# A helical minibinder against a Pseudomonas DUF7673 protein

The surface covered by this binder combined hydrophobic side chains from the target's helices with a neighboring loop, and acidic and basic residues lay along its edges. The target was a DUF7673 domain-containing protein from Pseudomonas, possibly a single domain of it, and the binder was an 87-residue helical minibinder. All structures and binding outcomes here came from computational prediction, and none was measured in an experiment.

Target sequence: MTFSRLKSDDFLGAGCGEVSAGVDDNMTWALRTLIITAIEEGPHSEAAACFLLAWYDADTHGGFSLQQLWSMDDKLLSAVRLVFHWLGERKVRPEDLGLELAFKIIGRRQTP

Starting binder sequence: SEADEERNEFYIKILKLVMKLLKRAERLIKKGSKESLEEAREILDDLSGVAERIKSHAPNPSPELKKELKKVEKAIKKYAKKLEKAS

The binder's first helix lay across the target's Phe11, Leu12, Ile35, Ile36, Ile39 and Ile105, while its second helix met the target's Asp9, Leu101, Ile105 and Arg108. Each round made a substitution in the best design so far, called the reference, and compared the two.

## 1. H57M

The binder's His57, in the second helix, rested against Asp9 in the target's loop. Replacing it with methionine was predicted to be harmful, and the starting design remained the reference. Met57 touched the target's Asp10 and Leu12 instead. A polar ring may suit this acidic stretch better than a flexible chain that offers little hydrogen bonding.

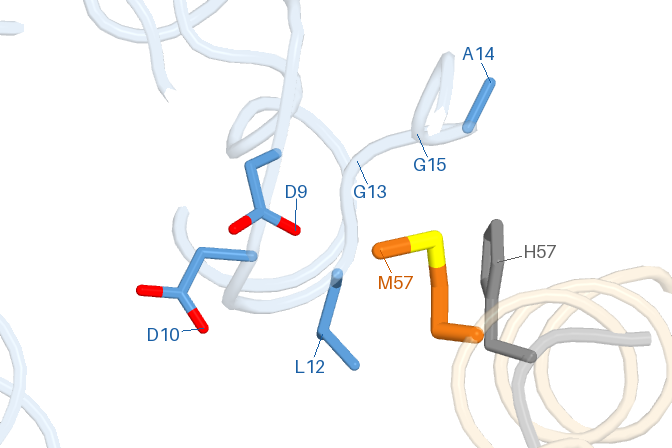
H57M near the target's Asp9, Asp10 and Leu12, with the old side chain in gray, the new one in orange and target residues in blue. Each close-up shows one of several predicted models, with close polar atoms joined by dashes; the text counts only contacts that most of the models share.

## 2. S48A

Ser48, in the binder's second helix, had no consistent contact with the target. Alanine here was computed to be favorable, and this design became the reference.

Ala48 also stayed off the target. Elsewhere, the binder's Phe10 gained contact with the target's Arg32 and its Val50 with Ile105, while its Glu42 lost a salt bridge to Arg108. Alanine favors helices more than serine does, so it may have acted indirectly by steadying the second helix.

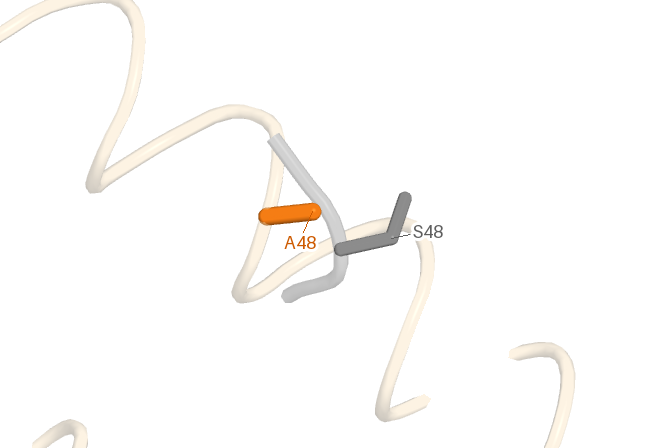
S48A, with no target residue close enough to be drawn.

## 3. R7E

Arg7, early in the binder's first helix, formed a salt bridge with the target's Asp9. Reversing its charge was predicted to be harmless but brought no gain, so the reference stood. Glu7 only grazed the target's Arg32. The lost bridge was apparently worth little, as is common for ion pairs exposed to water.

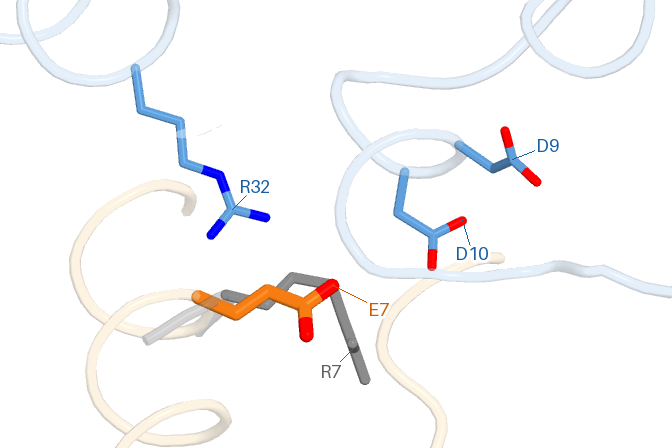
R7E beside the target's Asp9, Asp10 and Arg32.

## 4. P63K

The binder's Pro63 sat in the third helix, clear of the target. With lysine in its place, predicted binding was essentially unchanged, and the substitution was not kept. Lys63 made no lasting contact either, which suggested that the position mattered little to the interface.

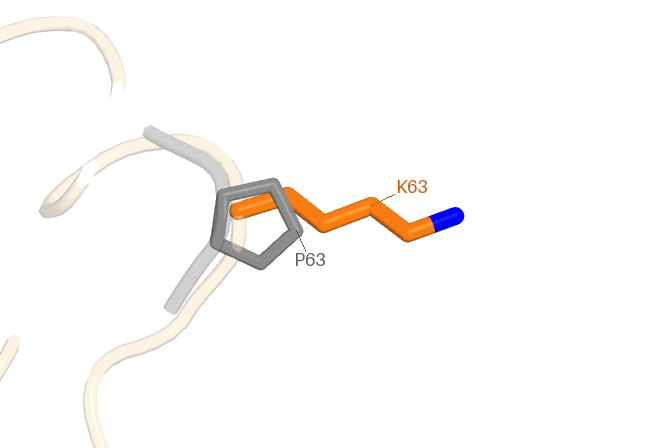
P63K, with no target residue near enough to appear.

## 5. R24H

From the binder's first helix, Arg24 hydrogen-bonded to the target's Thr111 and to the backbone of its Arg108. Histidine was computed to be neutral, leaving the reference as it was. The shorter His24 lost those bonds and merely brushed the target's Gln110, so they seemed to be dispensable.

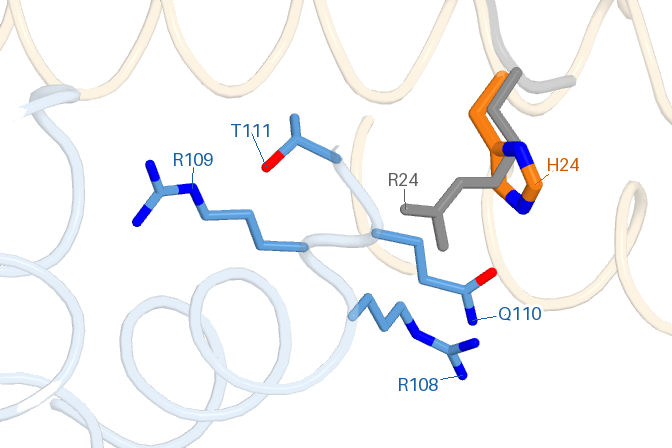
R24H alongside the target's Arg108, Gln110 and Thr111.

## 6. Y11W

The binder's Tyr11, in the first helix, lay against the target's Phe11 and hydrogen-bonded to the backbone of its Asp9. Tryptophan was predicted to be very harmful and was discarded.

Trp11 only skimmed the target's Ala14 and Gly15, and the binder shifted position. Its Ile14 and Val18 gained contacts with the target's Ile39 and Ile105, respectively, but its Phe10 left Arg32, its Lys13 stopped packing against Glu40, and its Leu21 left Ile105. The larger ring, lacking tyrosine's hydroxyl, probably could not sit against the loop in the same way.

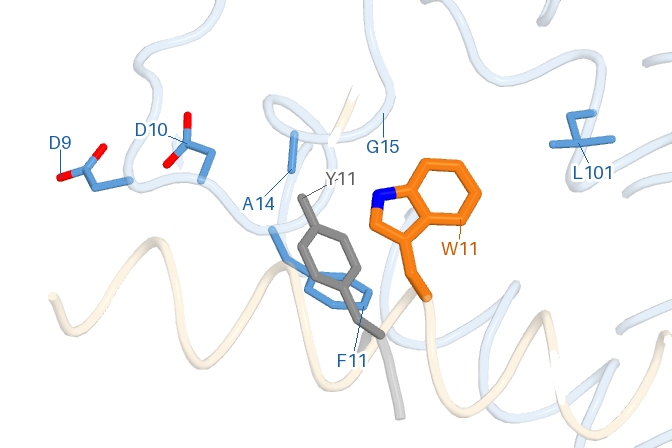
Y11W among the target's Asp9, Phe11, Ala14 and Gly15.

## 7. E42Q

Glu42, in the binder's second helix, by then had only a marginal contact with the target's Arg108. Removing its charge with glutamine made no real difference to predicted binding, and the reference was retained. Gln42 was just as marginal, consistent with a charge that contributed little. New contacts from the binder's Phe10 to the target's Leu12, and from its His57 to the Asp9 backbone, brought no net benefit.

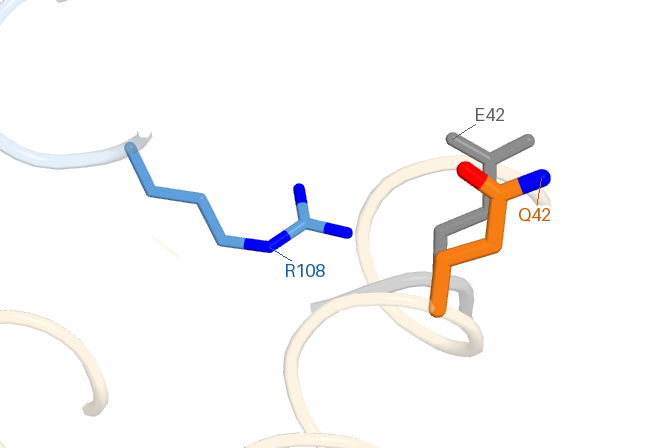
E42Q next to the target's Arg108.

## 8. K20A

Lys20, in the binder's first helix, made a salt bridge with the target's Glu41. Trimming it to alanine was predicted to be harmless, though not helpful enough to adopt. Ala20 no longer reached the target, so this ion pair also looked optional.

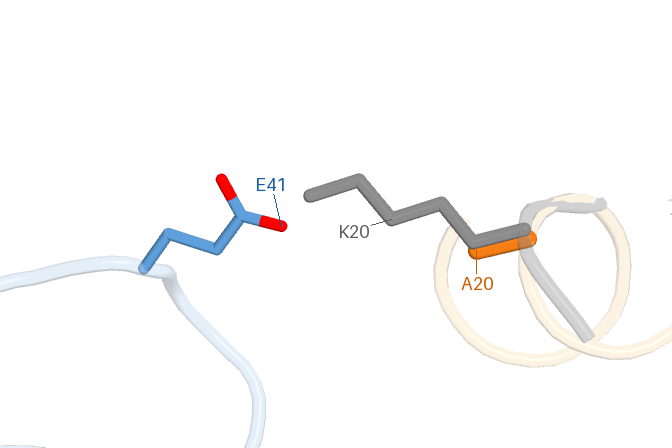
K20A opposite the target's Glu41.

## 9. L17A

The binder's Leu17 sat in the middle of the first helix, against the target's Ile39, Ile105 and Arg109. Alanine was computed to be strongly favorable. The new reference carried both S48A and L17A.

Ala17 kept only the contact with Ile39, while the binder's Leu47, on the second helix, now reached the target's Ile105. Leucine may have been too bulky for this spot, with the methyl group of alanine letting both helices settle against the target. A residue can touch plenty of hydrophobic surface and still fit poorly.

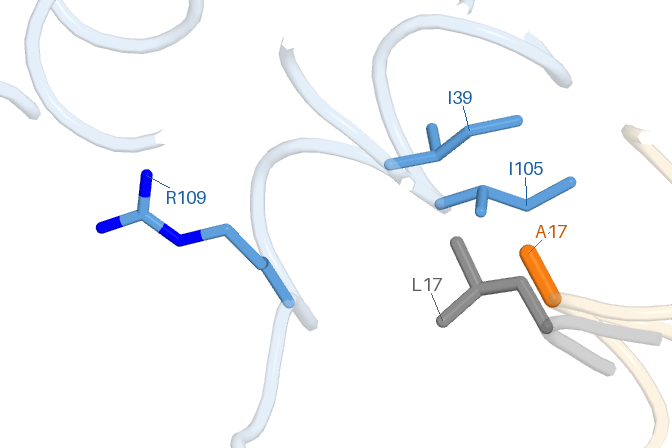
L17A facing the target's Ile39, Ile105 and Arg109.

## 10. K13L

Lys13, in the binder's first helix, lay along the target's Ile36 and formed a salt bridge with Glu40. Leucine proved strongly unfavorable in the computation and was dropped.

Leu13 touched the target's Ile36, Ile39 and Glu40 but could not pair charges. The binder's Ala17 also lost the target's Ile39, its Leu47 lost Ile105, and its His57 lost Asp9. Lysine probably suited this boundary because its slim carbon chain could cover an isoleucine while its charged tip met the glutamate. Branched leucine may also have crowded the neighboring packing.

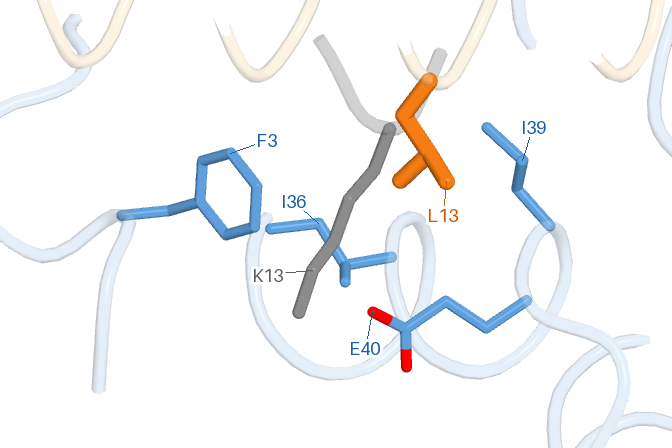
K13L by the target's Ile36, Ile39 and Glu40.

## 11. L21Q

Further along the first helix, the binder's Leu21 contacted the target's Ile105 and Arg108. The switch to glutamine was predicted to be harmless, with no advantage that would displace the reference. Gln21 kept those contacts and added a hydrogen bond to the Ile105 backbone, while the binder's Tyr11 and Ile14 gained contact with the target's Phe11. The position seemed to accept a polar side chain of similar size.

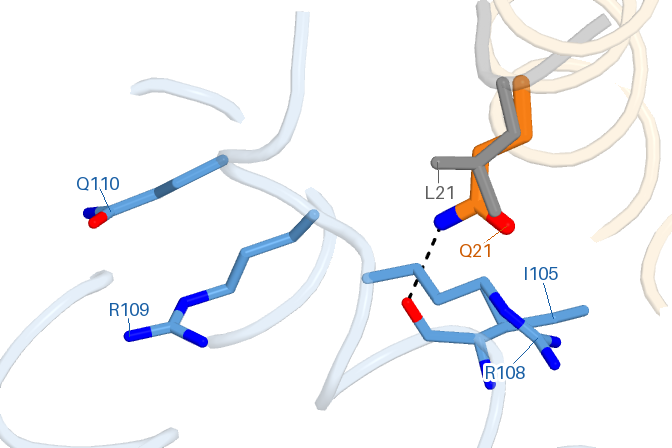
L21Q near the target's Ile105, Arg108 and Arg109.

## 12. D46S

Asp46, in the binder's second helix, formed a salt bridge with the target's Arg108. Serine was computed to be unfavorable, so aspartate stayed.

Ser46 made only glancing contact with the target's Leu101 and Arg108. The binder's Ile14, Val50 and Arg53 all gained contact with the target's Phe11, but this did not compensate. Unlike the charges at binder positions 7, 20 and 42, this one appeared to matter, perhaps because it held Arg108 beside the hydrophobic patch.

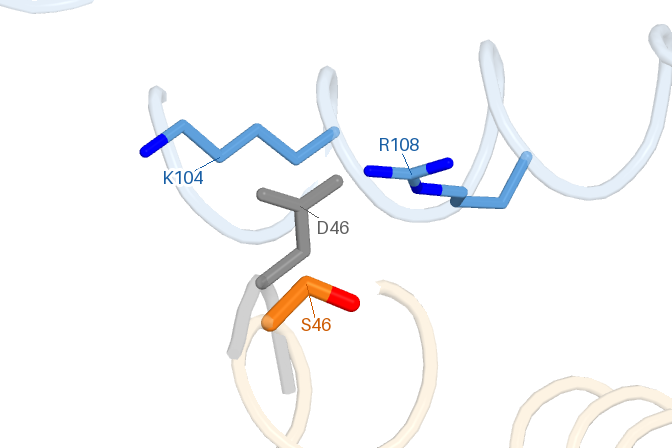
D46S near the target's Lys104 and Arg108.

## 13. F10S

The binder's Phe10, in the first helix, nestled among the target's Phe11, Arg32, Ile35 and Ile36. Predictions found serine very harmful, and the reference was unchanged.

Ser10 retained only Ile36. The binder's Ala17 traded the target's Ile39 for Arg109, and its Leu47 lost Ile105. A small polar side chain presumably left the hydrophobic site unfilled, with effects that spread across the interface.

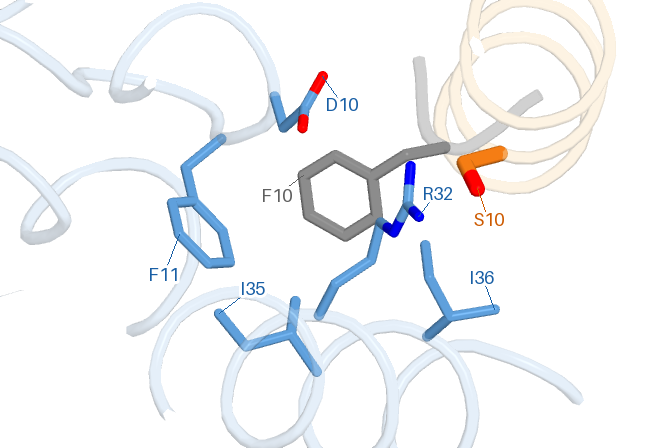
F10S amid the target's Phe11, Arg32, Ile35 and Ile36.

## 14. R24H

Histidine was tried again at binder position 24, where arginine in the current reference only brushed the target's Arg108. The substitution was again computed to be neutral and was not carried forward. His24 had no stable target contact, supporting the view that this position was peripheral. The binder's Ile54 and His57 picked up the target's Phe11 and Asp10, respectively, to no overall effect.

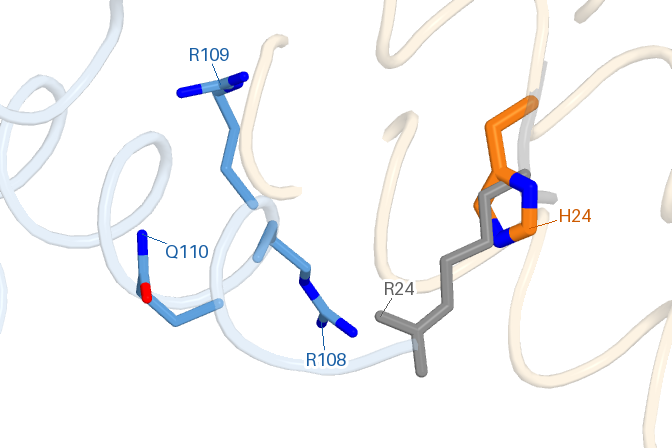
R24H near the target's Arg108, Arg109 and Gln110.

## 15. F10M

Methionine was the next replacement for the binder's Phe10, whose ring contacted the target's Phe11, Arg32, Ile35 and Ile36. It was computed to be highly unfavorable, and phenylalanine remained.

Met10 reached Arg32 and Ile36 but missed Phe11 and Ile35, and the binder's Ala17 again lost the target's Ile39. Together with the serine result, this suggested that hydrophobicity alone was insufficient and that the site needed the breadth and rigidity of an aromatic ring.

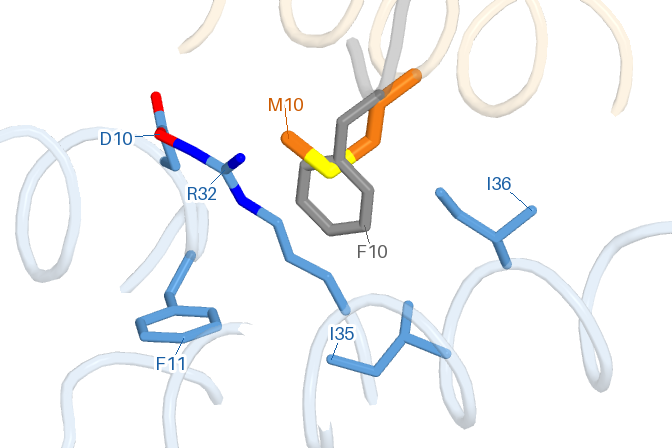
F10M surrounded by the target's Phe11, Arg32, Ile35 and Ile36.

## 16. L21W

The binder's Leu21, lying against the target's Ile105 and Arg108, was next changed to tryptophan. The change was predicted to be harmful and was set aside.

Trp21 kept those partners and added the target's Arg109. Further away, the binder's Lys13 lost its salt bridge to Glu40, its Tyr11 moved from the target's Leu12 to Phe11, and its His57 gained Asp10. Since glutamine had been tolerated, bulk was the likely problem, with the large ring perhaps nudging the first helix.

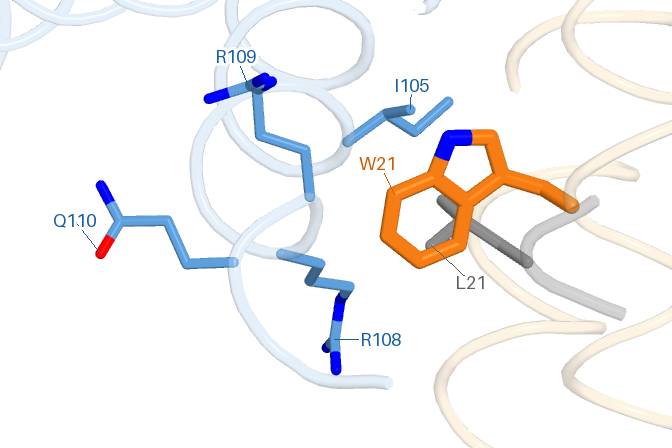
L21W against the target's Ile105, Arg108 and Arg109.

## 17. R53Q

Arg53, in the binder's second helix, contacted the target's Ala14 and Leu101. Glutamine was predicted to be helpful, and R53Q joined S48A and L17A in the reference.

Gln53 lay against the target's Phe11 and hydrogen-bonded to the backbone of Gly98. The binder's Ile54 and Tyr11 also gained contact with Phe11, the latter leaving Leu12, and its Arg7 reached the target's Gly13. The shorter, neutral side chain probably fitted better between the target's loops, satisfying a backbone group while leaving room around the phenylalanine.

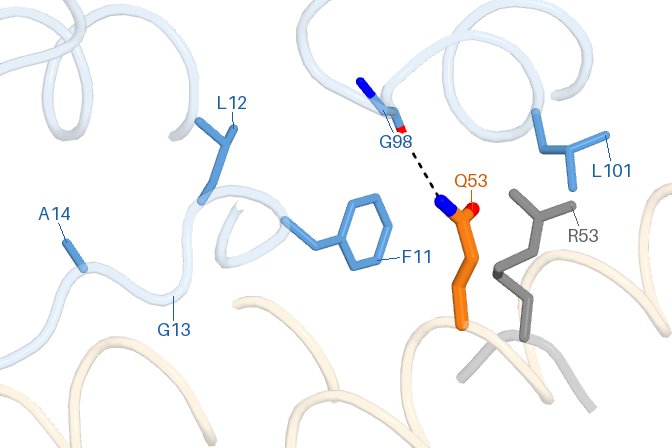
R53Q near the target's Phe11, Ala14, Gly98 and Leu101.

## 18. R7E

The charge reversal at binder position 7 was repeated, with Arg7 now resting against the target's Gly13. Predicted binding stayed about the same, as did the reference. Glu7 again just grazed the target's Arg32. The binder's Tyr11 and Ile54 lost their contacts with the target's Phe11, and the contacts did not explain why this cost so little.

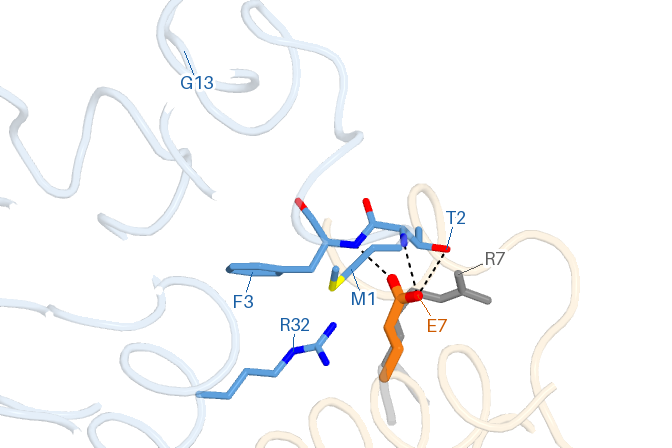
R7E near the target's Phe3, Gly13 and Arg32.

## The resulting design

The best design was the reference from round 17, carrying L17A+S48A+R53Q. It was predicted to bind far better than the starting design, and its interface was modelled with confidence.

Final binder sequence: SEADEERNEFYIKILKAVMKLLKRAERLIKKGSKESLEEAREILDDLAGVAEQIKSHAPNPSPELKKELKKVEKAIKKYAKKLEKAS

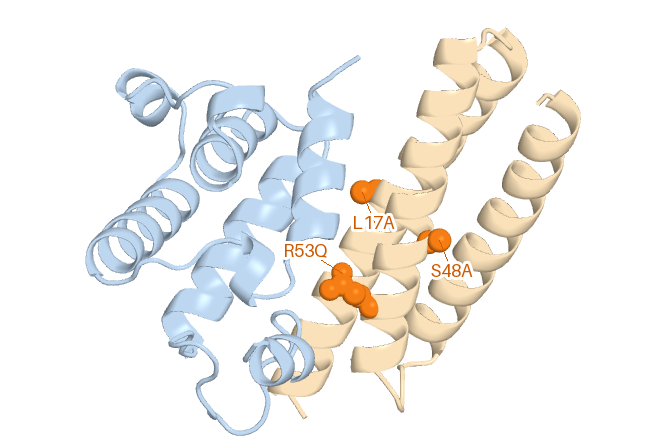
The whole final complex, with the target in pale blue, the binder in pale orange and the side chains that differ from the start as orange spheres.

## What this target wants from a binder

The predictions favored a close fit to the target's hydrophobic surface. On the binder's first helix, that meant phenylalanine at position 10 against the target's Arg32, Ile35 and Ile36, tyrosine at 11 against the loop around Phe11, and a small alanine at 17 facing Ile39. Position 21 accepted a medium-sized side chain, either leucine or glutamine. On the second helix, Leu47, Val50 and Ile54 covered the target's Ile105, Leu101 and Phe11, although they were never varied.

Among polar binder residues, the predictions favored Lys13 paired with the target's Glu40, Asp46 paired with Arg108, Gln53 at the Gly98 backbone, and His57 beside Asp9 and Asp10. Alanine was preferred to serine at position 48, off the interface. Binder positions 7, 20, 24, 42 and 63 tolerated the substitutions tried.

The changes to avoid, according to the predictions, were replacing the ring at binder position 10 with serine or methionine, adding tryptophan's bulk at 11 or 21, keeping leucine at 17, removing the charge at 13 or 46, and putting methionine at 57.